Biochemist: The target is a carrier domain-containing protein from Actinomycetes: MNERVSEPVSLRVSAEQAEADIADVLFAEVADLDGQADLRDQGMDSVRVMELVERWRSAGVENLDYPALAEDQRLTRWLAVLAELQSPTDGADVPTG

The starting nanobody, numbered sequentially along its chain: QVQLQESGGGLVQAGSSLRLACAATGSVSNIDVMGWYRQAPGKQRGMVAIIASNGRARYADSVKGRFTISRDNAKNTVYLQMNSLKPEDTATYYCHALEESYVDGRWYYGSYWGQGTQVTVSS

Predicted structure:
């Protein structure tokens, strides 16, 4: 029986959940999302981006704001943004990259 | 390139109102979402309100019912009416605008910030 090393436990919005939320606002399936294409080509618009920001902030990603997503609207970029904002450092040491 | 110019900040007593304005000028093509953010010393930037070009707006919970965002698309100007001001609203308020363009089959985004305007609310 492997003992899983505890993963970073504070992902309020996992990559899987973020993909599901994106597909949801687009009325699409996760399998149909192209991770490298701009989400605007897949039906994303500013109102849906604003809705996702609100949803993910309410789920606990409190430092997320509209500019953080809007500057680069690829799925893979948004997953990276969410992962970075959920790094365990809110109010603590923030050694950045 | 886009320049954002904020105005309307100041020192007021609690319960007062202020109206902020922010105009986008320069090589403006298509400004989609505009908004207001605030930062008090030692704190992270926080959203106050944002508004899309179609008028759809979102607010931070702490300002709902007291602040109203609006925009004049012809002037590329966003406004923030701040009523019932409280000492905890004290911060530097920054305007943000997102410019977007579609060139050669690709989307490009320009993210622009103003220099900030101080709002101070005393008891």
């Amino acid at each position: 029986m492997n003992e899983r090393v505890s993963e970073p436990v504070s992902l309020r919005v996992s990559a899987e959940q973020a993909e599901a939320d994106i597909a949801d606002v687009l009325f699409a399936e996760v399998a149909d999302l192209d991770g490298q294409a701009d989400l605007r080509d897949q039906g994303m618009d500013s109102v849906r981006v604003m809705e996702l920001v609100e949803r993910w902030r309410s789920a606990g990603v409190e430092n997320l704001d509209y500019p953080a997503l809007a500057e680069d609207q690829r799925l893979t970029r948004w997953l990276a943004v969410l992962a970075e904002l959920q790094s365990p450092t809110d109010g603590a040491d923030v050694p950045t990259g | 390139q886009v320049q954002l110019q904020e105005s309307g900040g100041g020192l007021v007593q609690a319960g007062s109102s202020l109206r902020l304005a922010c105009a986008a000028t320069g090589s403006v093509s298509n400004i989609d979402v505009m908004g207001w953010y605030r930062q008090a010393p030692g704190k992270q930037r926080g959203m106050v309100a944002i508004i899309a070009s179609n008028g759809r707006a979102r607010y931070a919970d702490s300002v709902k019912g007291r602040f109203t965002i609006s925009r004049d698309n012809a002037k590329n100007t966003v406004y923030l009416q701040m009523n019932s001001l409280k000492p905890e609203d004290t911060a530097t308020y920054y305007c943000h605008a997102l410019e977007e363009s579609y060139v050669d089959g690709r989307w490009y985004y320009g993210s622009y910030w103003g220099q900030g305007t101080q709002v101070t609310v005393s008891s």

Structural biologist: Every structure and outcome here is computed, and none of these binders has been made or tested.

Biochemist: The first trial is V33→I in CDR1, where valine rests against the target's Y66. What happens?

Structural biologist: The model finds binding far less likely and cannot place the nanobody reliably. Perhaps there is no room for another methyl group.

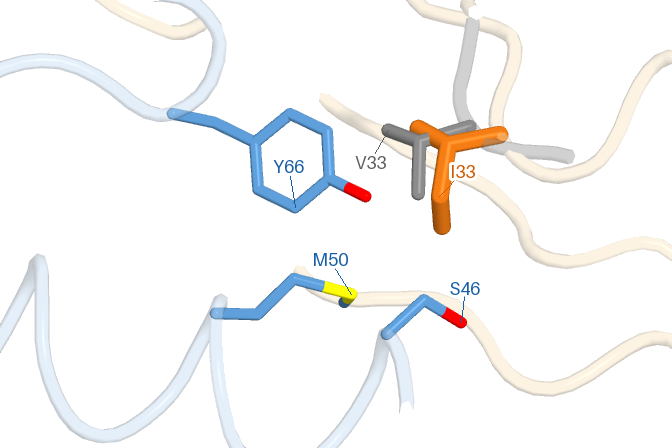
V33→I near the target's S46, M50 and Y66, with the old side chain gray, the new one orange and target residues blue. Dashes in these pictures mark polar contacts in a single prediction; the discussion ignores those that don't recur across predictions.

Biochemist: And V33→Q + L98→Q? Valine meets the target's Y66, while L98 in CDR3 meets Y66 and A70.

Structural biologist: Predicted binding is much less likely, with no dependable arrangement. Flexible amides may suit this hydrophobic patch poorly, but neither substitution is isolated.

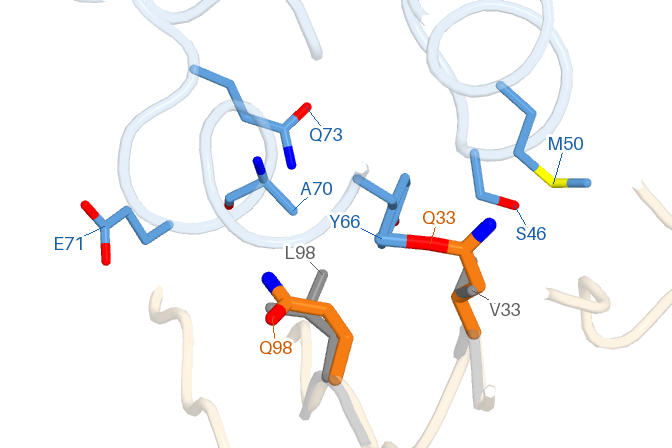
V33→Q + L98→Q near the target's Y66 and A70.

Biochemist: What about N54→Q in CDR2, where asparagine grazes the target's V47?

Structural biologist: The modelled chance of binding is about unchanged. Glutamine only brushes S46 and V47, so this position seems peripheral. The starting design stays the current lead.

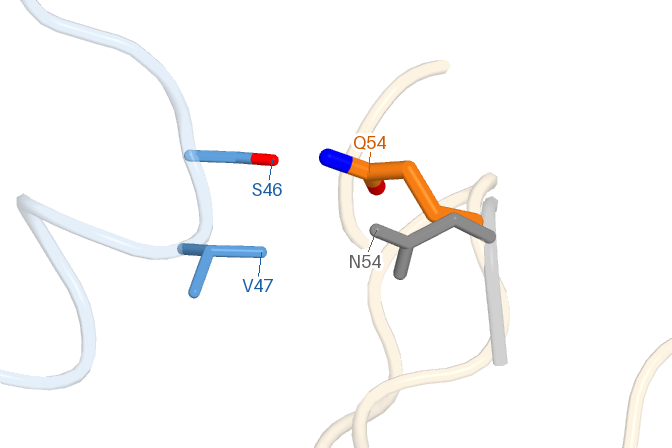
N54→Q beside the target's S46 and V47.

Biochemist: D32 in CDR1 hydrogen-bonds to the target's S46. How does D32→W fare?

Structural biologist: It is far less likely to bind, by the model, and its placement is uncertain. A bulky indole probably cannot replace that compact hydrogen-bond acceptor.

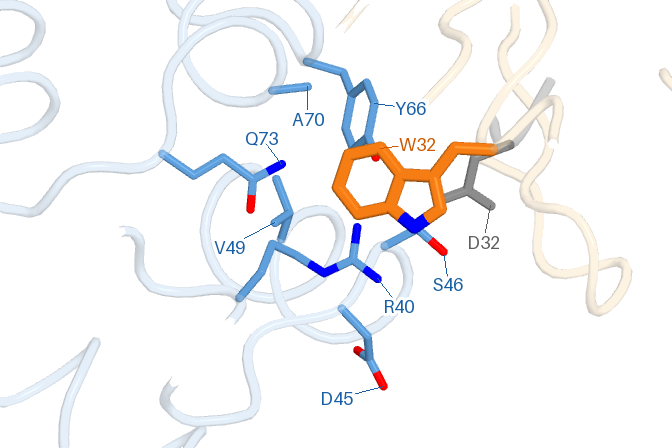
D32→W near the target's S46 and Y66.

Biochemist: Next is E100→T + Y109→F in CDR3. Glutamate forms a salt bridge with the target's R40; tyrosine hydrogen-bonds to D38 and lies against D38, E71 and Q73.

Structural biologist: Binding becomes much less likely in the prediction, and no convincing complex emerges. Losing either the charge or the hydroxyl could be responsible.

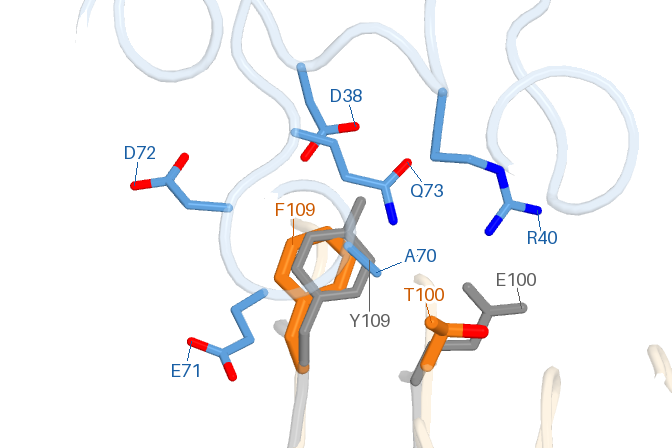
E100→T + Y109→F, laid onto the earlier design's pose, near the target's D38 and R40.

Biochemist: And Y109→F alone, at that contact with the target's D38?

Structural biologist: Again the model makes binding far less likely, without a trustworthy pose. Phenylalanine keeps the ring, which suggests the hydroxyl's bond to D38 matters.

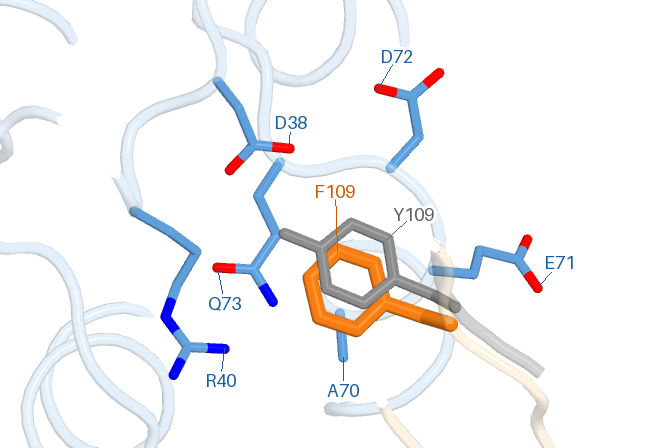
Y109→F near the target's D38, E71 and Q73.

Biochemist: Take R58→L + W107→N. R58 in CDR2 touches the target's M50 and forms salt bridges with E51 and E54. W107 in CDR3 covers D38 and R40 and hydrogen-bonds to D41.

Structural biologist: The predicted likelihood of binding falls steeply. Leucine meets V53 and E54, while asparagine hardly reaches R40. The nanobody shifts, losing its Q44, R56 and Y109 links to the target's N63, V47 and D38, respectively. Either substitution might cause that.

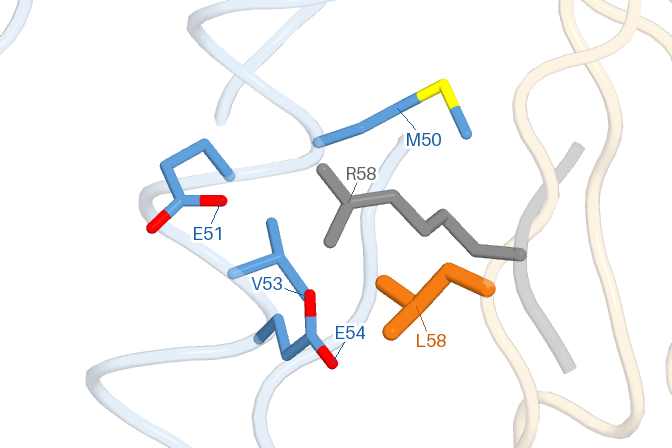
R58→L near the target's M50, E51, V53 and E54.

Biochemist: What of L98→H + Y108→R in CDR3? Leucine sits against the target's Y66 and A70; Y108 has no consistent contact.

Structural biologist: This pair is more likely to bind, by the model, and becomes the current lead. Histidine keeps both contacts and hydrogen-bonds to A70's backbone, while R108 finds no steady partner. The binder's Y109 gains contact with R40, though its S111 lets go of E71. The added bond plausibly helps, but the substitutions cannot be credited separately.

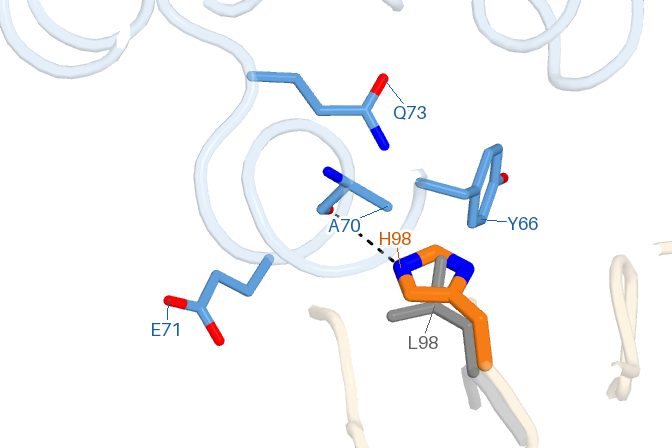
L98→H beside the target's Y66 and A70.

Biochemist: How about E100→D, shortening the side chain paired with the target's R40?

Structural biologist: The model rates it much less likely to bind. The salt bridge survives, and the binder's R58 loses some packing against E54. Reach may matter, but these contacts do not explain so large a drop.

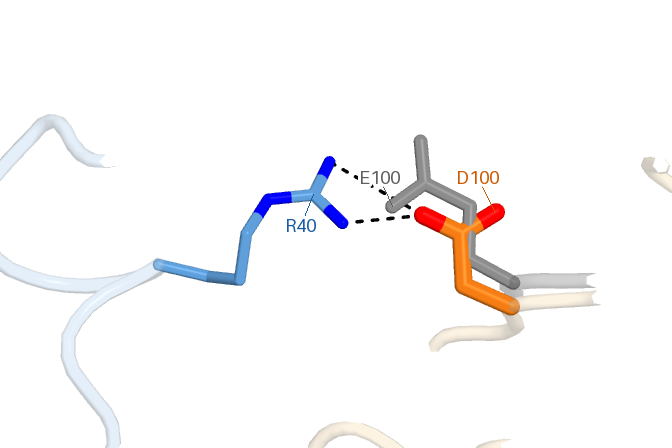
E100→D beside the target's R40.

Biochemist: R58→E reverses a charge. Arginine lies against the target's M50 and E54, with salt bridges to E51 and E54.

Structural biologist: Binding is predicted to be more likely, so E58 joins the current lead. It still touches M50 and E54, despite sharing E54's charge. The binder's R56 now pairs with E51, and its D32 hydrogen-bonds to Y66. Removing arginine may free E51 for a better-placed partner.

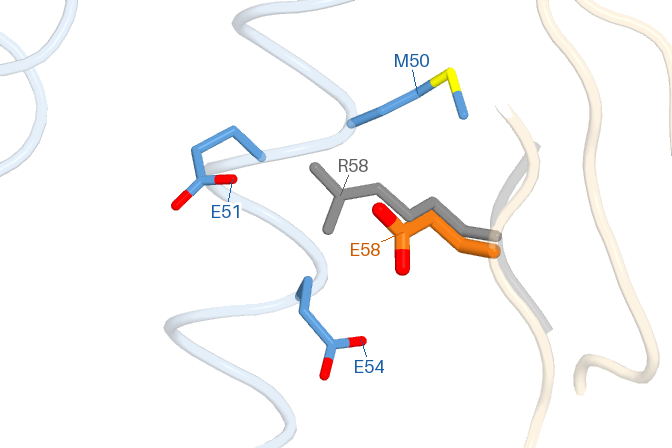
R58→E near the target's M50, E51 and E54.

Biochemist: And I50→V in CDR2, where isoleucine leans on the target's M50?

Structural biologist: It is about as likely to bind, by the model, and is not kept. Valine still reaches M50, which apparently suffices, although the binder's D32 loses its bond to Y66.

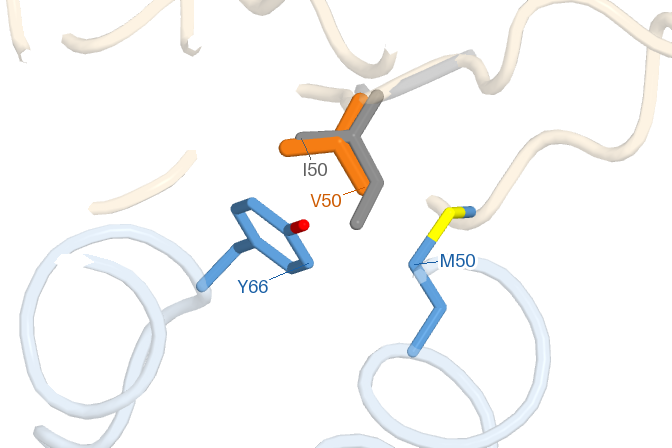
I50→V near the target's M50 and Y66.

Biochemist: What does Y109→K do? Tyrosine now bonds to the target's D38 and contacts D38, R40 and Q73.

Structural biologist: It makes predicted binding less likely. Lysine forms a salt bridge with D38 and touches E71 and Q73, and the binder's E100 bonds to Q73. However, its D32 and H98 lose their hydrogen bonds to Y66 and A70. This site seems to need both a ring and a donor.

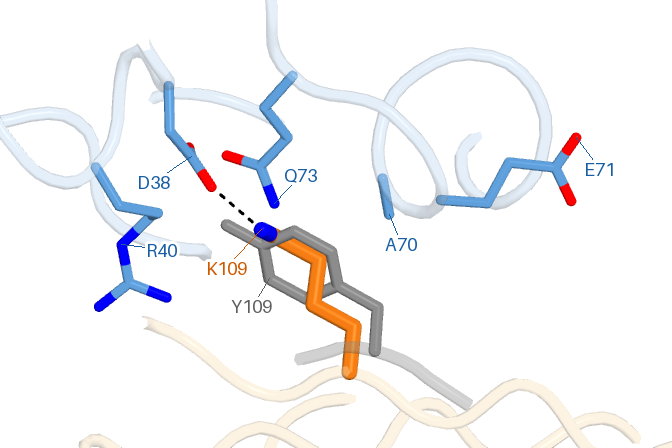
Y109→K near the target's D38, R40, E71 and Q73.

Biochemist: Consider I50→L + W107→Q. Isoleucine touches the target's M50; tryptophan rests on R40 and bonds to D41.

Structural biologist: The model judges binding far less likely and settles on no reliable pose. Altered branching or the missing indole could be the cause.

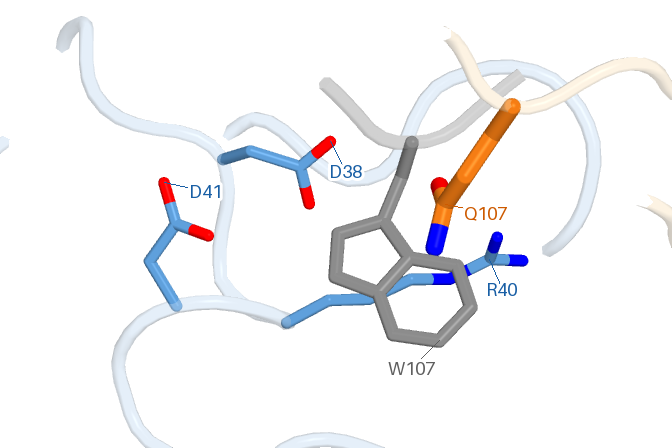
W107→Q near the target's D38, R40 and D41.

Biochemist: And W107→V by itself, at the same contacts with the target's R40 and D41?

Structural biologist: Binding is less likely in the model. Valine touches R40 but cannot bond to D41, and the binder's D32 and H98 again lose their bonds to Y66 and A70. Tryptophan's broad face against arginine may steady the interface.

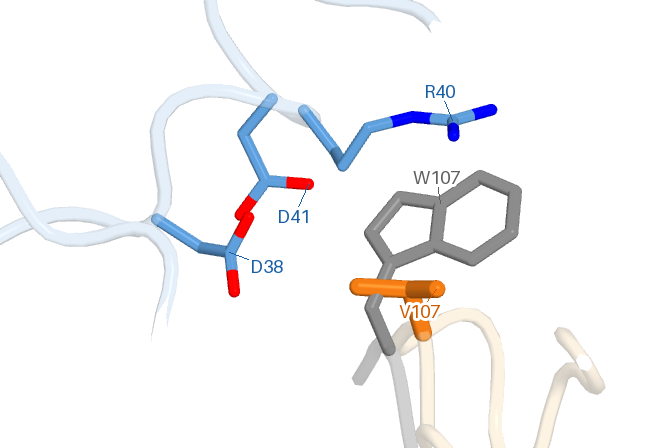
W107→V near the target's R40 and D41.

Biochemist: A52 in CDR2 just skims the target's V47 and M50. What follows from A52→D?

Structural biologist: The computed chance of binding drops. Aspartate presses on M50, while the binder's D32 loses packing on S46 and its bond to Y66, and W107 loses D41. A charge probably sits badly beside these hydrophobic residues.

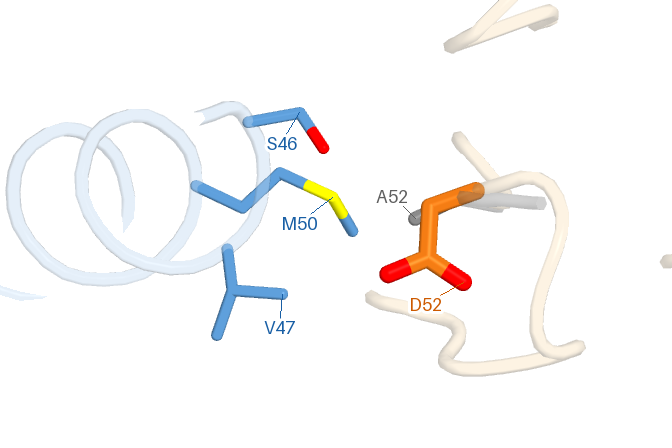
A52→D near the target's V47 and M50.

Biochemist: What about E58→L? Glutamate touches the target's M50 and the similarly charged E54.

Structural biologist: The model finds it more likely to bind, making it the current lead. Leucine nestles against V53 and E54, though the binder's Q44 loses its bond to N63. It probably relieves repulsion while adding hydrophobic contact. This points toward W107→N as the trouble in the earlier R58→L pair, although the background differs.

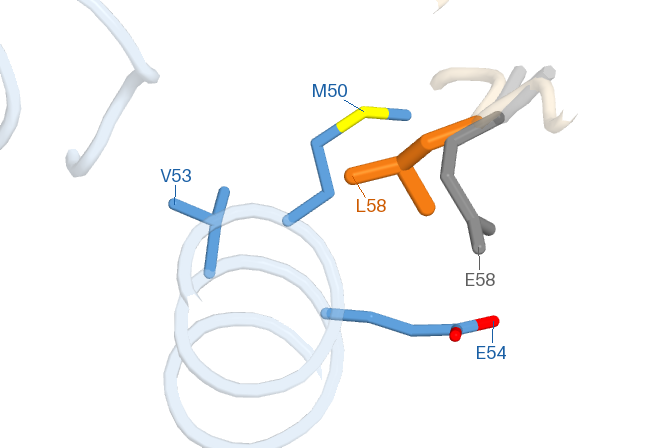
E58→L near the target's M50, V53 and E54.

Biochemist: Which design is best overall?

Structural biologist: The one carrying R58→L + L98→H + Y108→R. By the model, it is far more likely to bind than the start, and its interface is confidently predicted: QVQLQESGGGLVQAGSSLRLACAATGSVSNIDVMGWYRQAPGKQRGMVAIIASNGRALYADSVKGRFTISRDNAKNTVYLQMNSLKPEDTATYYCHAHEESYVDGRWRYGSYWGQGTQVTVSS

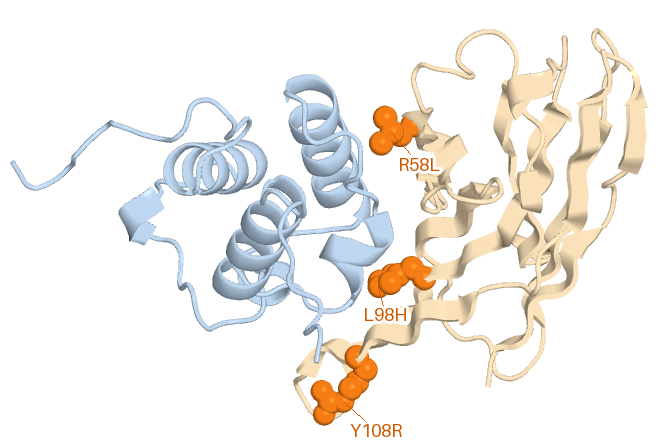
The final complex, with the target pale blue, the binder pale orange and the substituted side chains as orange spheres.

Biochemist: So what does this target want from a binder?

Structural biologist: The predictions favor close-fitting hydrophobic side chains against its helices: valine at 33 for Y66, isoleucine or valine at 50 for M50, and leucine at 58 for V53 and E54. The binder's Y37, H96 and W113 also meet the target's P67, though none is varied here.

Around these, they favor precise polar partners: D32 for the target's S46 and Y66, R56 for E51, and H98, supported only together with R108, for A70's backbone. The target's D38 and R40 are best served by the binder's full-length E100, large aromatic W107 and hydroxyl-bearing Y109.

They disfavor extra bulk at binder positions 32 and 33, a negative charge at 52, a shorter acid at 100, and replacing W107 or Y109. An opposite charge alone is no guarantee: at 58, leucine is predicted to serve better than arginine with its salt bridges.